A histidine, the amino acid for which histidine phosphotransfer (Hpt) domains are named, sits on a helix at the site considered here. The target is an Hpt domain protein from Desulfovibrionaceae, and the binder is a helical miniprotein of 81 residues.

Target sequence: MEAPVRPLPSPVTVDGDLRPIFGRFLDIQRGQIEALGNALVAGDQGTAVLLAHTVRGAAATYQLPEAAAVAAAIEEQARGRNLAPAAPLVDVLRRYFREVEVVFRDERERTDGPVAARTENP

Starting binder: SRERLLRAIRRVLLEPFSAVMGPEEAEIVVNVEMRRFERVESGREFRELFEYAVGAAGLYRDDVLSYFTPEERRLLEEALR

The predicted pose of the binder on its target:
């Protein structure tokens, strides 16, 4: 799984209950990733570690484990003061959050309804 | 005991998420996360999921682990094994 020129895997499938809030999540991550890149360029290790940790957790929460893994690698680089080598990894995340296509899996964990709302037919 | 641990995880995650994204979104995110915890069947998967969930909460709150009570932390340590 190496993105020679391309971003991480897309499309990705996530829990359908996330649909109403996924767009905002992506917008937030895009901003955080830009701030992360800026922190790396500025040599601001503390901010870079914090932002990488943040993106890692948010990506995991929204079921994007590959993005979380890249963020974890950035976090590790930043903790080791390898700020310049982390920049290509930020580019991977930047592209990913800009371009990812998301497929929302049915809400069956909550409503057990695959497509049409099941509770409509009691 | 597993049920008690999951309630503790929910409680610890919900407040920091609510502070940032508002209570409705936080509830959605936390509920989805808790269902993932419920589906996890190995300690390794639980540890991975927990570490990422705490990482997400860590954006919004320092020392998230300190918000577990001593008994809850004991349960957590058993589950992370």
């Amino acid at each position: 799984m190496e993105a020679p020129v391309r971003p991480l895997p897309s499309p990705v499938t996530v829990d359908g209950d996330l649909r109403p809030i996924f767009g905002r999540f992506l917008d937030i991550q895009r901003g955080q990733i830009e701030a992360l890149g800026n922190a790396l360029v500025a040599g601001d290790q503390g901010t870079a570690v914090l932002l990488a940790h943040t993106v890692r957790g948010a990506a995991a929460t929204y079921q994007l484990p590959e993005a979380a893994a890249v963020a974890a690698a950035i976090e590790e680089q930043a903790r080791g003061r390898n700020l310049a080598p982390a920049a290509p990894l930020v580019d991977v995340l930047r592209r990913y959050f800009r371009e990812v296509e998301v497929v929302f899996r049915d809400e069956r964990e909550r409503t057990d309804g695959p497509v049409a709302a099941r509770t409509e037919n009691p | 005991s597993r049920e008690r641990l999951l309630r503790a995880i929910r409680r610890v995650l919900l407040e920091p998420f609510s502070a940032v994204m508002g209570p409705e979104e936080a509830e959605i995110v936390v509920n989805v996360e808790m269902r993932r915890f419920e589906r996890v069947e190995s300690g390794r998967e639980f540890r991975e999921l927990f570490e990422y969930a705490v990482g997400a909460a860590g954006l919004y709150r320092d020392d998230v682990l300190s918000y577990f009570t001593p008994e809850e932390r004991r349960l957590l340590e058993e589950a992370l094994r």

The structures, and every verdict on whether binding rises, falls or holds, are computed rather than measured. Each round mutates the best design so far and is compared with it. Residues belong to the binder unless marked as the target's.

## Round 1

The starting design has no reliable placement on the target, so its contacts are unknown. What does Ile28Met/Arg35Tyr, in helix 2, do?

It is predicted to impair binding and is dropped. The variant is also unplaced, leaving no contacts to explain the result.

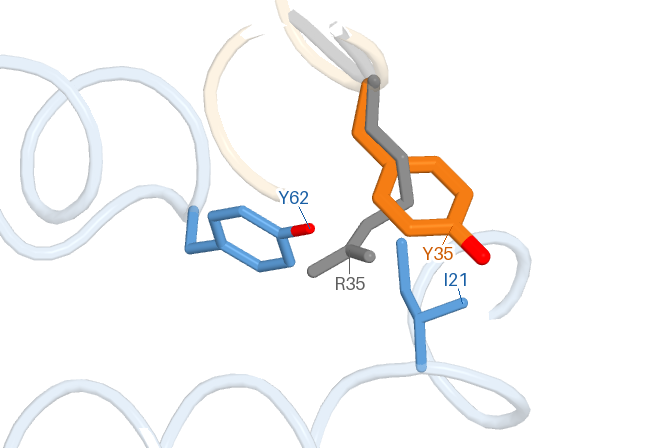
Arg35Tyr near target Ile21 and Tyr62, with the old binder laid onto the new pose, the old side chain gray, the new one orange and target residues blue. Each close-up shows one of several predicted models, with close polar atoms joined by dashes; some don't hold up in repeat predictions, and the text doesn't count them.

## Round 2

How does Arg35Leu/Tyr52Trp fare, removing a charge from helix 2 and enlarging a ring on helix 3?

It scores below the start, which stays. These more hydrophobic side chains bring no dependable pose.

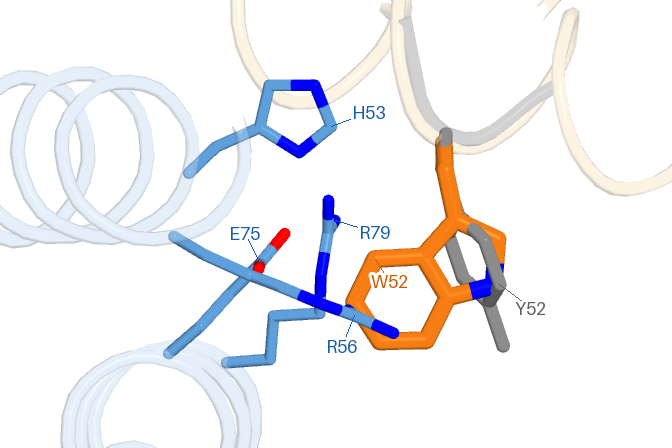
Tyr52Trp with target His53, Arg56, Glu75 and Arg79, the old binder laid onto the new pose.

## Round 3

What follows from Glu25Trp/Leu59Phe, which puts aromatic rings in helix 2 and the loop after helix 3?

The variant is predicted to bind more weakly and is discarded. Its placement is too uncertain to suggest why.

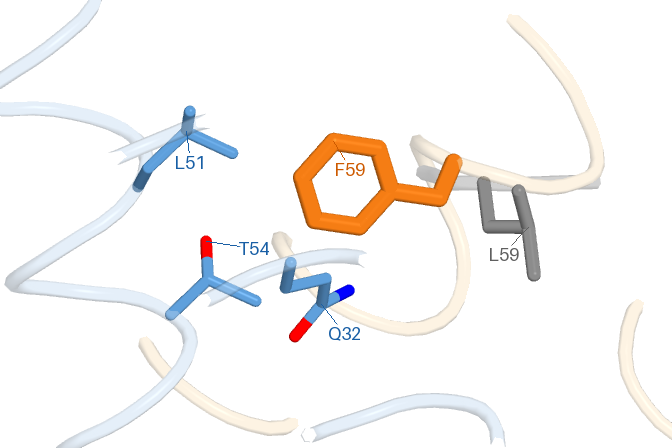
Leu59Phe with target Gln32, Leu51 and Thr54, the old binder laid onto the new pose.

## Round 4

Val32Met/Arg36Asn lengthens one side chain of helix 2 and removes a charge a turn away. What is the effect?

This pair is inferior by the score and is not kept. Again, no trustworthy interface emerges.

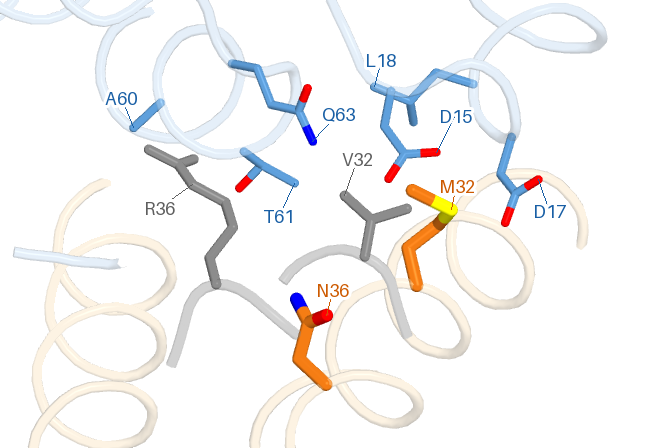
Val32Met/Arg36Asn with target Asp15, Asp17, Leu18, Ala60, Thr61 and Gln63.

## Round 5

What if adjacent arginines on helix 2 both turn aromatic, in Arg35Tyr/Arg36Tyr?

The design scores below the start, still without a settled pose, and is set aside.

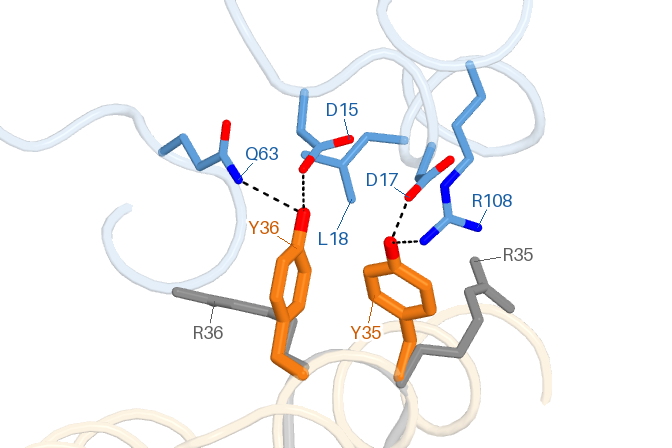
Arg35Tyr/Arg36Tyr with target Asp15, Asp17, Leu18, Gln63 and Arg108, the old binder laid onto the new pose.

## Round 6

Ile28His/Leu59Met trades two branched hydrophobic residues for a polar ring and a flexible chain. Which way does the prediction move?

It moves toward weaker binding, with no reliable contacts to interpret. The start remains the best design so far.

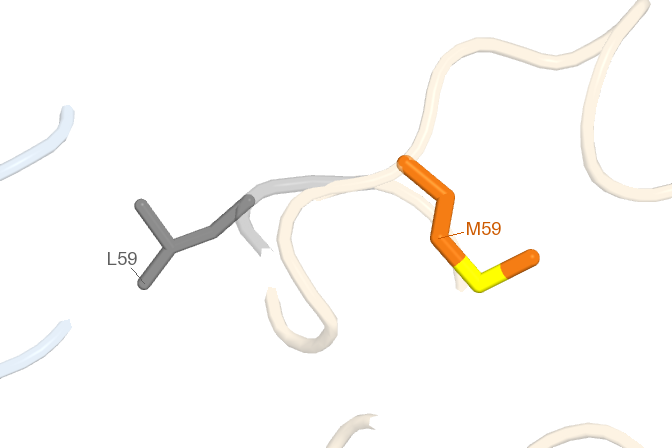
Leu59Met, the old binder laid onto the new pose, with no target residue near enough to draw.

## Round 7

What happens when Ala53Ile/Ala56Pro replaces two alanines in helix 3?

The pair is predicted to improve binding and is carried forward. A credible pose appears, in which Pro56 grazes target Arg56 and Ile53 makes no lasting target contact. So little contact hardly explains the gain. Proline tends to bend helices and isoleucine adds bulk, so either may reshape the binder.

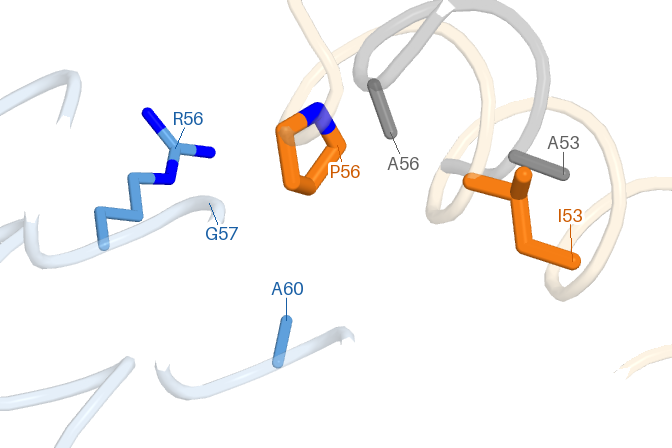
Ala53Ile/Ala56Pro with target Arg56, Gly57 and Ala60, the old binder laid onto the new pose.

## Round 8

Tyr52 rests on target Ala60, while Pro56 just reaches target Arg56. How does Tyr52Asn/Pro56Ala compare?

It scores above the best design so far and takes its place. The binder shifts: Asn52 still meets target Ala60, and the restored Ala56 nestles against target Gly57 and Ala58. Arg36 gains a hydrogen bond to the backbone of target Ala60, while Val29 leaves target Thr61. Alanine plausibly lets the helix lie close to this patch of small residues, though the smaller side chain at 52 may also contribute.

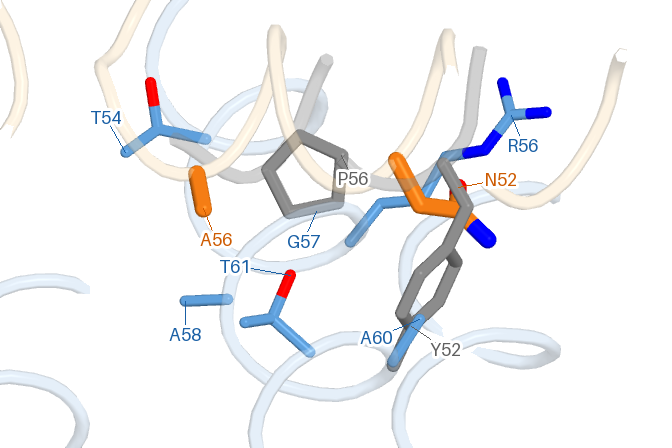
Tyr52Asn/Pro56Ala with target Thr54, Arg56, Gly57, Ala58, Ala60 and Thr61, the old binder laid onto the new pose.

## Round 9

Glu25 lies against target Ile21 and Arg24, forming a salt bridge with the latter, and the Leu59 backbone hydrogen-bonds to target His53. What does Glu25Lys/Leu59Val do?

The variant is predicted to bind far more weakly and is dropped. Its pose becomes uncertain. Lysine may repel the target arginine, and valine, branched close to the backbone, may distort the loop.

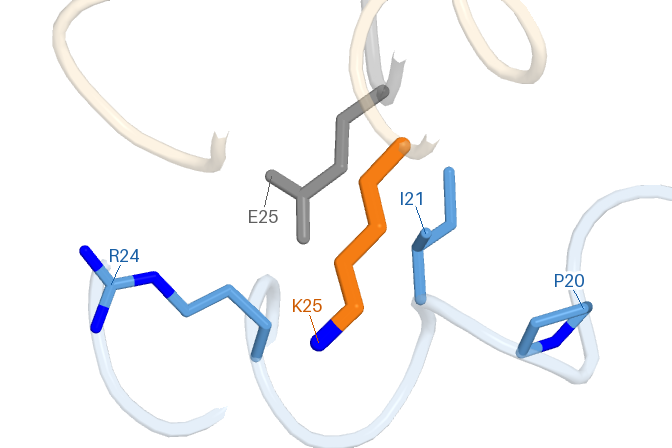
Glu25Lys with target Pro20, Ile21 and Arg24.

## Round 10

With Glu25 paired to target Arg24 and Ala56 against target Gly57 and Ala58, what comes of Glu25His/Ala56Ile?

It scores far below the round 8 design, which stays. No dependable placement survives. Isoleucine is probably too bulky for the space alanine occupies, although losing the acid at 25 could matter too.

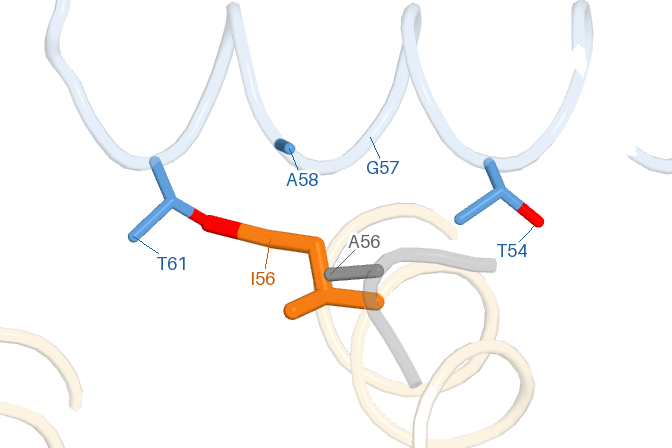
Ala56Ile with target Thr54, Gly57, Ala58 and Thr61.

## Round 11

Neither Glu48 nor Ala57, both on helix 3, keeps contact with the target. What is the effect of Glu48Arg/Ala57Leu?

The design is predicted to bind far more tightly, and both mutations are kept. Neither new residue holds a target contact, yet Ile28 now leans on target Leu18 and Tyr60 hydrogen-bonds to target Arg79. The effect appears indirect, perhaps through the binder's internal packing or its charge, and cannot be assigned to either mutation alone.

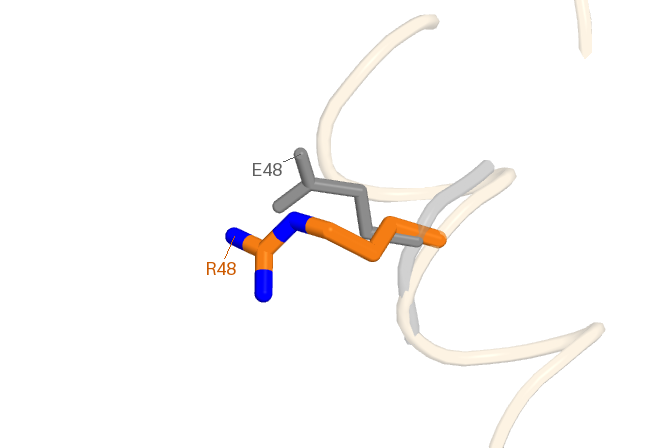
Glu48Arg, with no target residue near enough to draw.

## Round 12

Pro16, in helix 1, has no steady target partner, and Glu25 now touches just target Ile21. How does Pro16Leu/Glu25Asp fare?

It is far inferior by the score and is discarded. Asp25 keeps target Ile21 and forms a salt bridge with target Arg24, Ile28 reaches target Pro20, and Leu16 gains no partner. However, Ile53 loses a contact it has by now made with target Thr61, and Tyr60 loses its bond to target Arg79. These distant losses may outweigh the new salt bridge.

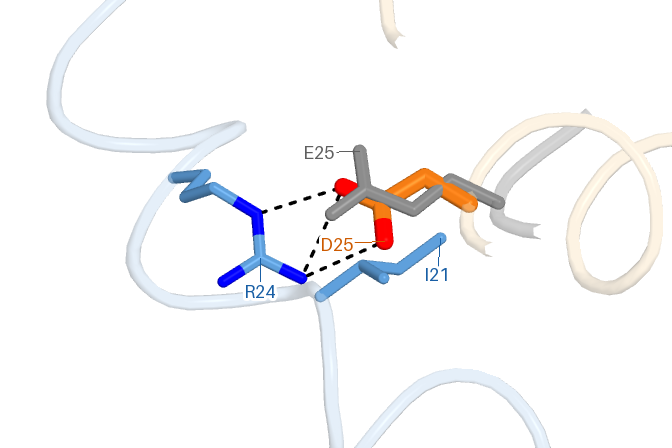
Glu25Asp with target Ile21 and Arg24.

## Round 13

Ala56 sits against target Gly57 and Ala58, and the Leu59 backbone bonds to target His53. What if both gain hydroxyl groups, in Ala56Ser/Leu59Thr?

This is predicted to impair binding greatly and is not kept. The local contacts persist, and Arg36 gains a hydrogen bond to the backbone of target Thr61, but Ile28 parts from target Leu18 and Tyr60 from target Arg79. The polar replacements may seat the binder less snugly.

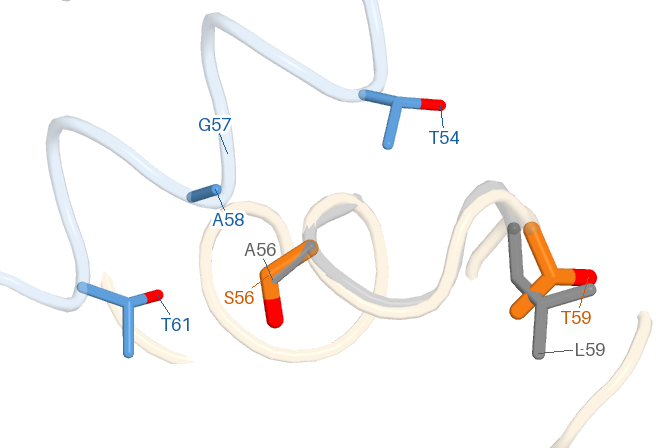
Ala56Ser/Leu59Thr with target Thr54, Gly57, Ala58 and Thr61.

## Round 14

Glu25 touches target Ile21, while Leu49, on helix 3, has no lasting target contact. Where does Glu25Asp/Leu49Ile land?

It scores about level with the best design so far, which is retained. Asp25 again touches target Ile21 and pairs with target Arg24, and Ile49 finds no partner. Aspartate thus seems tolerable, which casts suspicion on Pro16Leu in round 12, though that mutation is not tested alone.

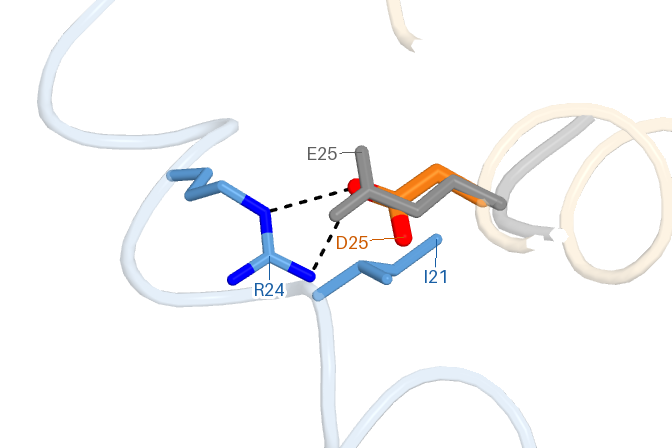
Glu25Asp beside target Ile21 and Arg24.

## Round 15

Glu33 brushes target Thr61, and Arg35 forms salt bridges with target Asp15 and Asp17. What does Glu33Tyr/Arg35Tyr bring?

Predicted binding is far weaker, and the pair is dropped. The pose is no longer reliable. Tyrosine cannot replace arginine's charge beside the aspartates, a likely cost that fits the earlier declines whenever Arg35 is replaced, though always alongside another mutation.

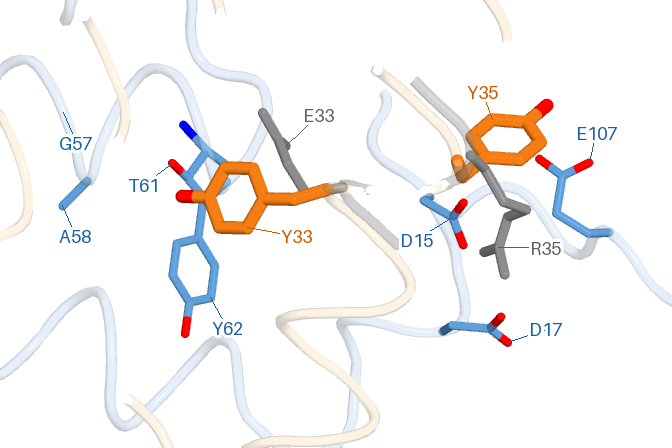
Glu33Tyr/Arg35Tyr with target residues including Asp15, Asp17, Thr61 and Tyr62, the variant laid onto the earlier design's pose.

## Round 16

Gly55 lightly touches target His53, Thr54 and Gly57, while Tyr60 lies against that histidine and hydrogen-bonds to target Arg79. How does Gly55Leu/Tyr60Gln compare?

It scores far below the best design so far and is set aside. With no settled pose, the reasons are tentative: leucine may wedge the helices apart, and glutamine offers the histidine no aromatic ring.

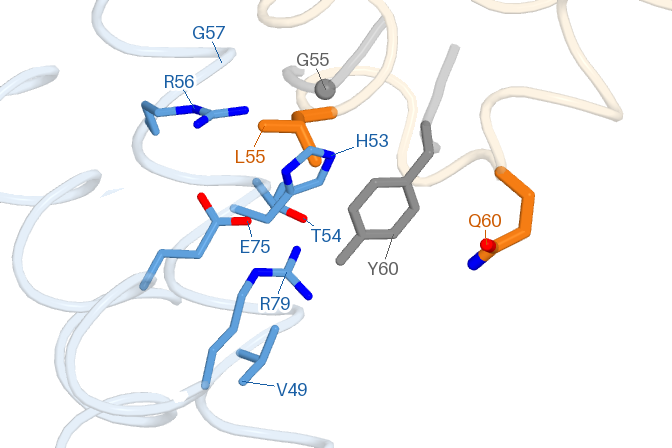
Gly55Leu/Tyr60Gln with target residues including His53, Thr54, Gly57 and Arg79, the variant laid onto the earlier design's pose.

## Round 17

Given Glu25 on target Ile21 and the Leu59 backbone bonded to target His53, what results from Glu25Tyr/Leu59Ala?

The pair is predicted to impair binding severely and is discarded. The binder again cannot be placed with confidence. An aromatic ring may suit the surroundings of target Arg24 less than an acid does, and leucine's side chain may be needed to support the loop.

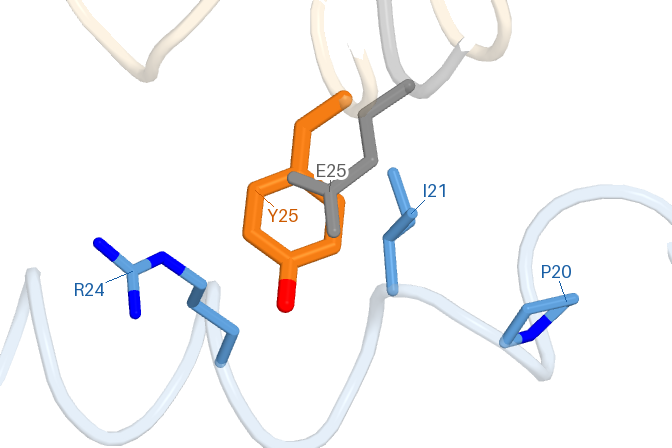
Glu25Tyr with target Pro20, Ile21 and Arg24.

## What the target favors

The best design overall comes from round 11. It carries Glu48Arg/Tyr52Asn/Ala53Ile/Ala57Leu, is far superior to the start by the score, and has a confidently predicted interface.

Final binder: SRERLLRAIRRVLLEPFSAVMGPEEAEIVVNVEMRRFERVESGREFRRLFENIVGALGLYRDDVLSYFTPEERRLLEEALR

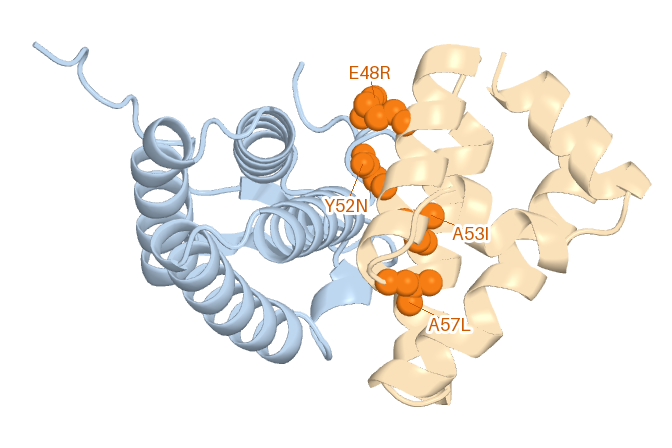
The final complex, with the target pale blue, the binder pale orange and side chains that differ from the start as orange spheres.

On helix 2, the predictions favor a hydrophobic strip flanked by charges. Ile28 covers target Leu18 and Ile21, Val29 meets target Tyr62, and Val32 rests on target Asp15 and Leu18. At one end, Arg35 pairs with target Asp15 and Asp17, and Arg36 bonds to the backbone of target Ala60. At the other, position 25 appears to prefer an acid, either glutamate or aspartate, beside target Ile21 and Arg24.

On helix 3, they favor small residues, Gly55 and Ala56, facing the patch around target Gly57, with Asn52 on target Ala60 and Ile53 on target Thr61. The following loop engages target His53 through the Leu59 backbone and the aromatic Tyr60, which also bonds to target Arg79. Arg48 and Leu57 are worth keeping together, despite making no steady target contact.

Because the mutations come in pairs, advice on single positions remains an inference. Within that limit, the predictions argue against removing the charge at 25 or 35, adding bulk at 55 or 56, and replacing Pro16, Leu59 or Tyr60.